The target is an Fe-S metabolism associated domain-containing protein from Gammaproteobacteria.

Target sequence: MTGLTLLMVDTDQTLQQIKQQQLPILIQTTDWQSKYRILMQLGKGVPAFTTDLQRDEFLIAGCDSKAWLLHEYHQQSGRHYWAFDSEARIIKGLVLLALCQLNGLTNTELVQINFSQLFALPGVQQNLSPSRQNGLHAVLKKLSQQAGLPG

Starting minibinder sequence: NKEIDELFKKALDLLQFIIERQGLKGLDEVEDFREKVGGLSLDEAEKLTHDIDVFSFRVMRAWNEDDDEAFNAHMRFNKAVMRLRELIKELKAQ

Structure prediction before any mutation:
């Protein structure tokens, strides 16, 4: 079994655990500093890419910190799957939360997603440093492109 | 510019505090940044601000955010960097 296959399976399983265990807590949390802490823990707790998976072909252009995004479209099911890692822990947490909404969706389902709102957590985005804001925008752009949405 | 220099000193003091408090690596890099502060052109200050911000990603990778003092220092660091970017942008527009 390849390391890439294990990463994609492990990522999908982790996203399901996040949806079940951490997402309800995040939704119930009212203040942005507590949300920020939860996102930092989320990014810390997800396994990082091993060195052999940190390939240049997965690097996201325009990110100041290194970030890797893998995408697979499974022809037979028609479903999209992603895996993500980043040097910036808060970005990793935000992107993993967004992937909870996207992973396993078909083209028809993805058209219904408002990509401009994927990272909309009031207070959190406004307290990201400029380089972190730029990195998040670069990830959003790449996700939209891979989902096959019009520019 | 004295405000730019003070903001750099504040940002680097906050990073050093986090690194020392949590036993992280990066003190050599903080000292390298300190040596660059002072007498900077606006373009040099903009680059230094960017480099410090990017460096902070690596420091915060291993950081334990459940430590209230380190978390507060991280939030104050972010505000100092945002203020640096705003001030440099304002001064370049004059």
């Amino acid at each position: 079994m390849t390391g890439l296959t294990l990463l994609m399976v492990d990522t999908d399983q982790t996203l399901q655990q996040i949806k079940q265990q951490q997402l309800p807590i995040l939704i119930q949390t009212t203040d942005w500093q507590s949300k920020y802490r939860i996102l930092m823990q989320l990014g810390k707790g997800v396994p990082a890419f091993t060195t052999d998976l940190q390939r240049d072909e997965f690097l996201i252009a325009g990110c100041d910190s290194k970030a890797w995004l893998l995408h697979e479209y499974h022809q037979q099911s028609g479903r999209h799957y992603w895996a993500f890692d980043s040097e910036a822990r808060i970005i990793k947490g935000l992107v993993l939360l967004a992937l909870c909404q996207l992973n396993g969706l078909t083209n028809t389902e993805l058209v219904q997603i408002n990509f401009s709102q994927l990272f909309a957590l009031p207070g959190v985005q406004q307290n990201l440093s400029p380089s972190r804001q730029n990195g998040l925008h670069a990830v959003l752009k790449k996700l939209s492109q891979q989902a096959g949405l019009p520019g | 510019n004295k405000e730019i220099d003070e903001l750099f000193k504040k940002a680097l003091d906050l990073l050093q505090f986090i690194i020392e408090r949590q036993g992280l690596k990066g003190l050599d890099e903080v000292e390298d940044f300190r040596e660059k502060v002072g007498g900077l052109s606006l373009d040099e200050a903009e680059k230094l601000t960017h480099d410090i911000d990017v460096f902070s990603f690596r420091v915060m990778r291993a950081w334990n955010e459940d430590d209230d003092e380190a978390f507060n220092a991280h939030m104050r660091f972010n505000k100092a960097v945002m203020r640096l970017r705003e001030l440099i942008k304002e001064l370049k527009a004059q």

All structures and effects on binding described here are computed predictions, not experimental measurements.

The first variant of the binder is F57E+R61E, both in helix 3. In the starting design, which serves as the first parent, F57 lies against target S65, A88, S131 and R132, while R61 contacts target E87 and hydrogen-bonds through its backbone to target R89. The pair ranks lower and is dropped. E57 hydrogen-bonds to target S65 and S131, but E61 loses the backbone bond and puts a negative charge beside target E87. That repulsion is a plausible cause, although the swaps are not separated.

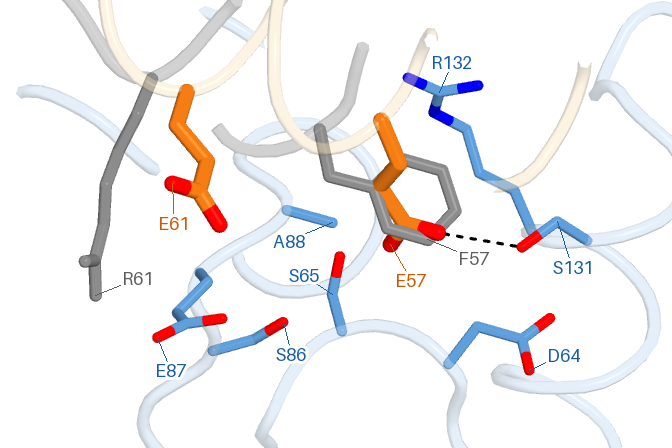
F57E+R61E near target D64, S65, E87, A88, S131 and R132, with old side chains gray, new ones orange and target residues blue. These views use one predicted model apiece and draw its polar contacts as dashes; a bond that most other predictions lack is treated as absent in the text.

H50K+N78F replaces a helix 3 histidine that rests on target D64 and a helix 4 asparagine that hydrogen-bonds to the backbone of target N127. It is predicted to destabilize the complex greatly, so the parent stays. The variant cannot be placed reliably on the target. Phenylalanine cannot supply the asparagine's hydrogen bond and may be too bulky, but either swap could be responsible.

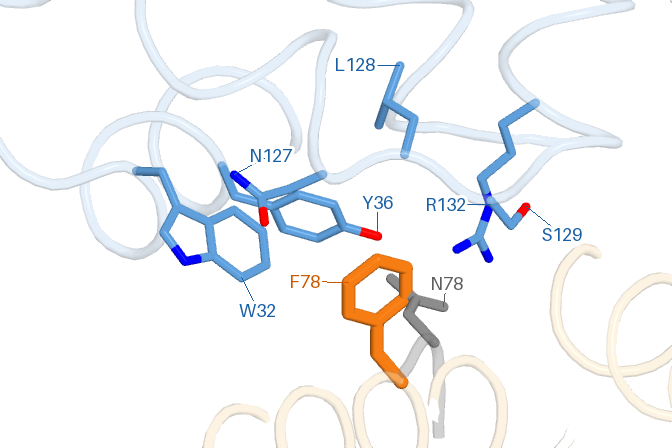
N78F with target W32, Y36, N127, L128, S129 and R132.

In D53V+K79D, the original D53 on helix 3 hydrogen-bonds to target S129 and S131 and forms a salt bridge with target R132, whereas K79 on helix 4 only grazes target N127. This variant ranks lower and is set aside. Its binding geometry is uncertain, but valine can make none of the aspartate's polar bonds, which may explain the decline.

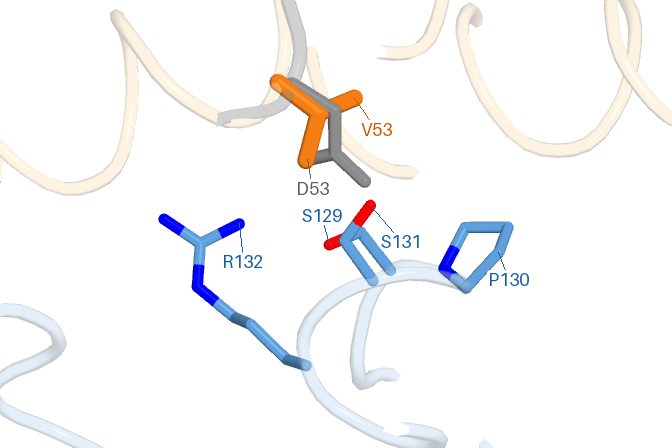
D53V laid onto the parent's pose, with target S129, P130, S131 and R132.

R85Y changes a helix 4 arginine that leans on target P130. The swap is predicted to stabilize the complex substantially, and the variant becomes the parent. Y85 covers both S129 and P130 of the target. Elsewhere, binder M82 reaches target L128 and binder E65 gains a salt bridge with target K44. This uncharged patch may suit a neutral side chain better than a long, flexible cation.

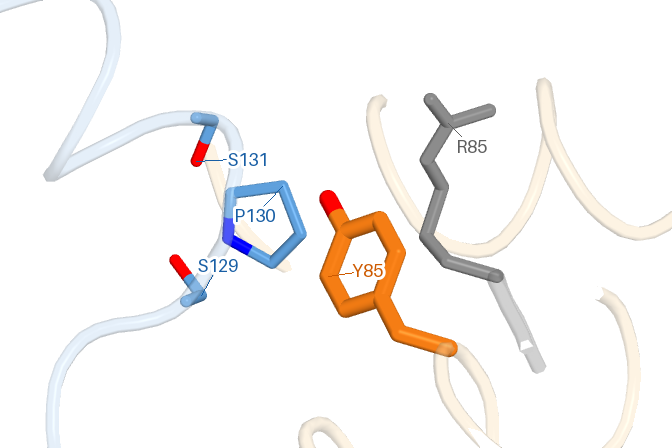
R85Y beside target S129, P130 and S131.

Y85T then puts a small polar residue in place of the ring lying on target S129 and P130. The ranking is essentially unchanged, and Y85 is retained. T85 touches only target P130, while small contacts come and go elsewhere. Since threonine does about as well, the earlier gain probably owes more to removing arginine than to adding a ring.

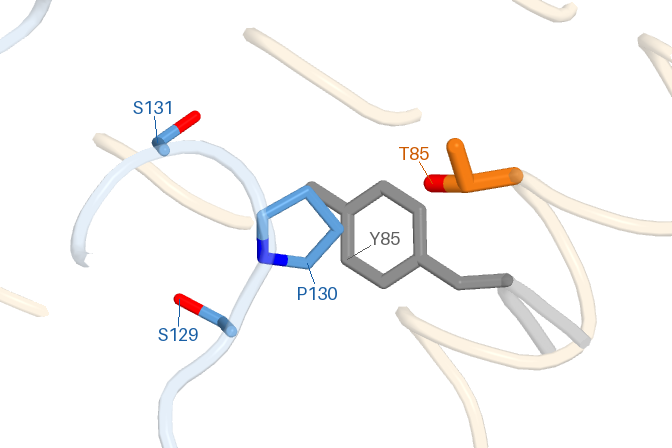
Y85T beside target S129, P130 and S131.

R61K+E65Q alters two charged binder residues. In the current parent, R61 forms a salt bridge with target D85 and contacts target E87 and R89. E65, in the loop between helices 3 and 4, pairs with target K44 and R89. The combination is predicted to destabilize the complex and is not kept. K61 holds only its backbone bond to target R89, and Q65 still lies on target M40 and Q41 but carries no charge. The lost salt bridges likely matter, though their separate shares are unknown.

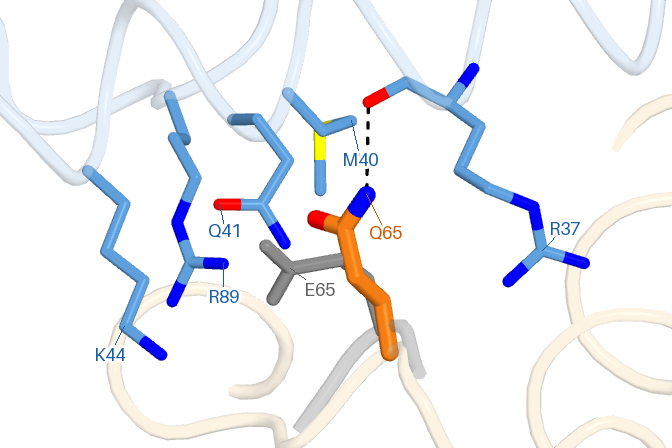
E65Q among target R37, M40, Q41, K44 and R89.

F71V shrinks a helix 4 side chain that nestles against target Q33, Y36 and R37. On its own, this swap ranks far lower, and F71 stays. No dependable bound arrangement emerges. Valine is probably too short to fill the space along the target helix, suggesting that the phenyl ring is an anchor.

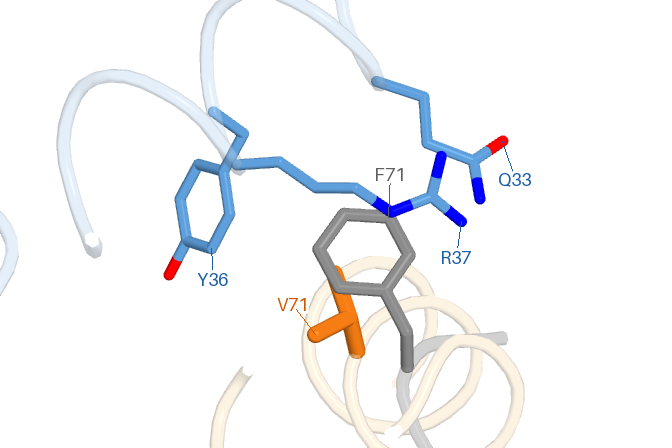
F71V facing target Q33, Y36 and R37.

W63R+H74L involves the binder's loop and helix 4. W63 sits on target M40 and bonds through its backbone to target R89, while H74 touches and hydrogen-bonds to target Y36. Strong destabilization is predicted, leaving the parent in place. R63 brings a positive charge close to target R89, and binder positions 61 and 63 both lose their backbone bonds to that residue. L74 contacts target M40 instead of Y36. Repulsion between the arginines is a likely cause, but the leucine may contribute.

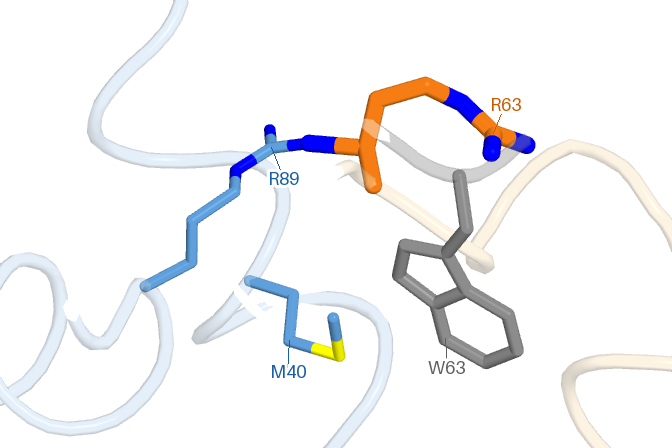
W63R with target M40 and R89.

N64D adds a negative charge at a binder loop position that has no persistent contact with the target. It ranks level with the parent and is not adopted. D64 only brushes target K44, presumably too loosely for the opposite charges to help.

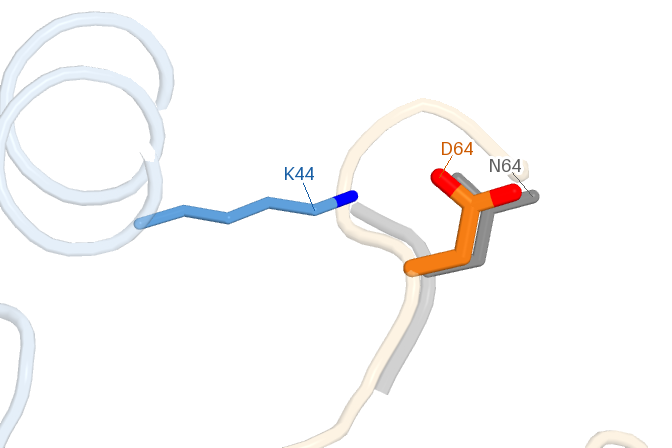
N64D and target K44.

D53E+R61W lengthens the acid that hydrogen-bonds to target S129 and S131, and replaces the arginine paired with target D85. The result ranks below the parent and is discarded. E53 keeps both serine bonds and adds a salt bridge with target R132. W61 preserves the contacts with target E87 and R89 but cannot pair with D85, so position 61 is the likelier source of the loss.

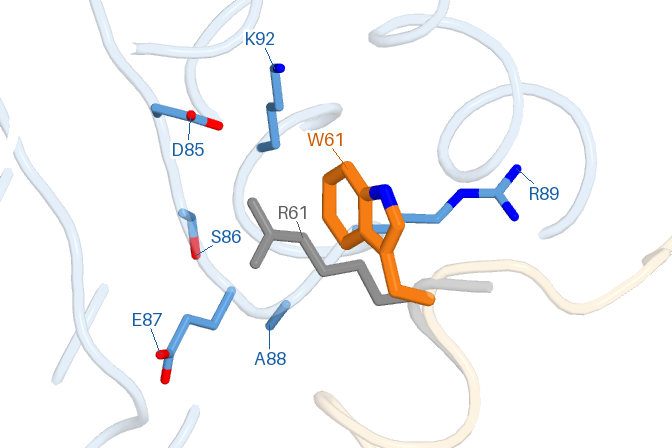
R61W with target D85, S86, E87, A88, R89 and K92.

D66E+H74I exchanges two hydrogen-bonding binder residues: D66 in the loop, which bonds to target Q41, and H74, which bonds to target Y36. Predicted stability hardly moves, and the parent is unchanged. E66 has no lasting target contact and I74 only skims target Y36 and M40. Both hydrogen bonds appear dispensable, or are offset by new packing nearby. This tolerance also points toward W63R as the main problem in W63R+H74L.

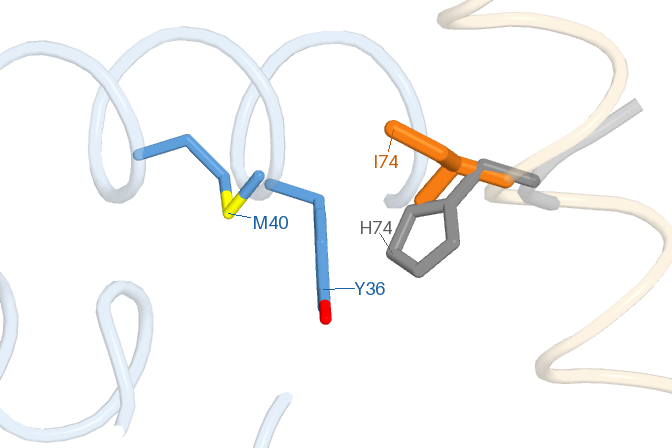
H74I near target Y36 and M40.

In F57R+N78Q, the outgoing F57 rests on target A88 and R132, and N78 makes only glancing contact with target Y36 in this parent. The variant ranks much lower and is not carried forward. Its position on the target is too uncertain to assign contacts. An arginine at binder position 57 could repel target R132, although a cost from the longer glutamine cannot be excluded.

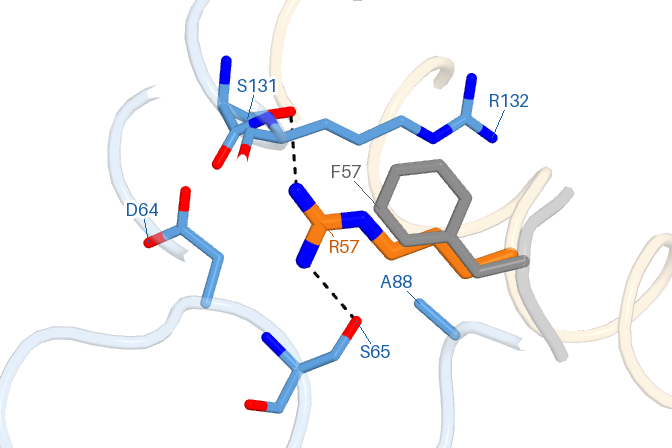
F57R with target D64, S65, A88, S131 and R132.

F57Y adds a hydroxyl to the same ring beside target A88 and R132. It is predicted to leave the complex about as stable as before, so the parent stands. Y57 keeps both contacts and also reaches target I90, but the extra contact seems to add little.

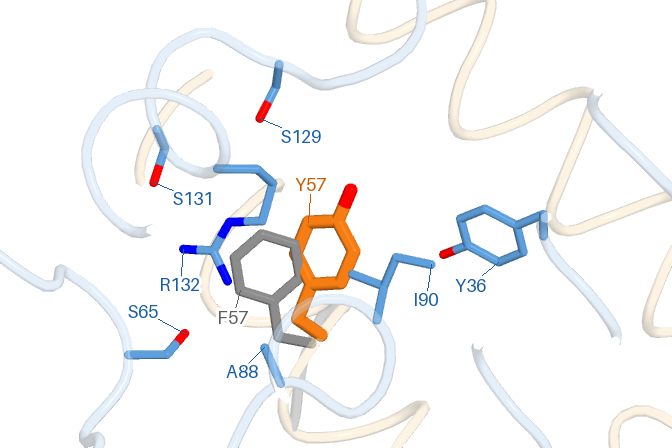
F57Y with target Y36, S65, A88, I90 and R132.

D53E+F57D changes neighboring turns of helix 3, where D53 bonds to target S129 and S131 and F57 lies on target A88 and R132. This pair ranks higher and becomes the parent. Both new acids form salt bridges with target R132. E53 keeps the bond to target S129, and D57 hydrogen-bonds to target S65 while still touching target A88. Charge pairing around the arginine apparently more than replaces the ring's packing, though neither swap is tested alone. The result also suggests that F57E+R61E suffers mainly from its change at position 61.

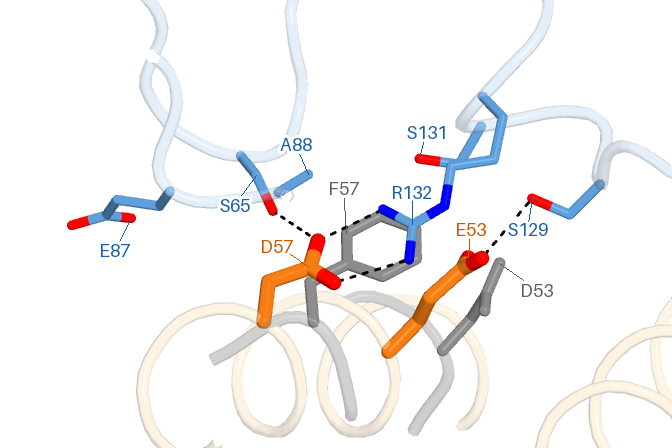
D53E+F57D with target S65, E87, A88, S129, S131 and R132.

H50T+W63F makes two binder side chains smaller. H50 touches and hydrogen-bonds to target D64, and W63 lies against target M40 and R89. Together the swaps are predicted to stabilize the complex, and both are carried forward. T50 still touches target D64 without the hydrogen bond, and F63 keeps the contact with target M40 and the backbone bond to target R89. Binder M60 gains a backbone bond to target R89, and binder N72 a hydrogen bond to target Q33. Smaller residues may let the surroundings settle more closely, but the contacts do not show which swap helps.

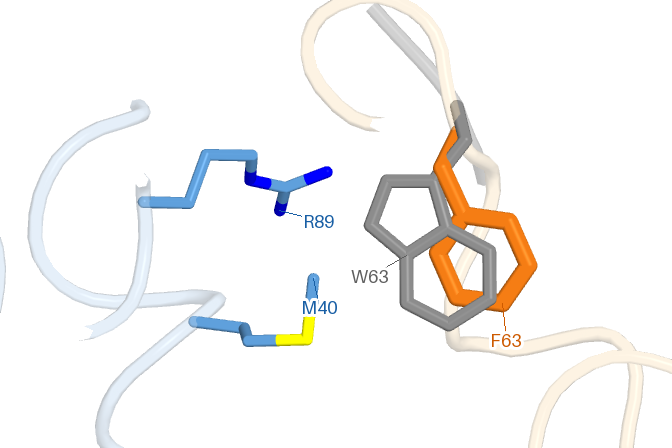
W63F with target M40 and R89.

R58V replaces a helix 3 arginine that lies against target E87. The variant ranks about the same as the parent, which keeps R58. V58 scarcely reaches target E87, implying that this contact, which is not a salt bridge despite the opposite charges, contributes little.

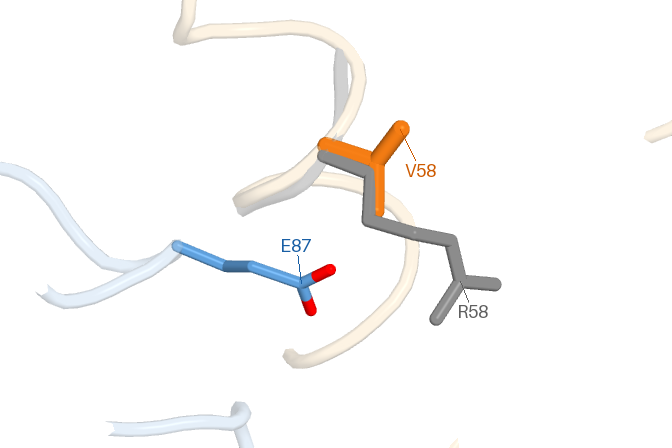
R58V and target E87.

The best design overall is H50T+D53E+F57D+W63F+R85Y. It ranks far higher than the start, and its interface is predicted with confidence.

Final sequence: NKEIDELFKKALDLLQFIIERQGLKGLDEVEDFREKVGGLSLDEAEKLTTDIEVFSDRVMRAFNEDDDEAFNAHMRFNKAVMRLYELIKELKAQ

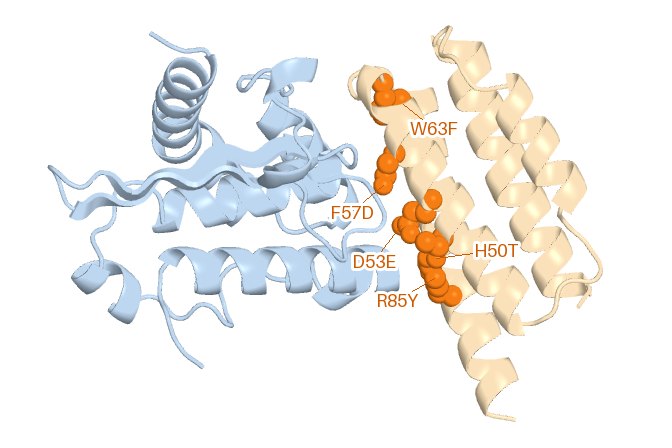
The whole final complex, with the target pale blue, the binder pale orange and side chains that differ from the start as orange spheres.

The predictions favor a binder that matches this target's charges along helix 3 and the following loop, and packs against it with helix 4. On helix 3, they favor acids at positions 53 and 57 around target R132, and arginine at 61 beside target D85 and E87. In the loop, they favor an aromatic residue at 63 on target M40, backbone hydrogen bonds to target R89, and glutamate at 65 between target K44 and R89. On helix 4, they favor phenylalanine at 71 against target Q33, Y36 and R37, and a neutral residue such as tyrosine or threonine at 85 over target P130. Threonine suits binder position 50, asparagine is the safest choice at 78, and positions 58, 64, 66 and 74 each tolerate a swap.

The clearest things to avoid in the binder are a small side chain at 71 and arginine at 85. Paired swaps argue, less directly, against positive charge at 57 or 63, loss of the acid at 53 or 65, and replacement of R61.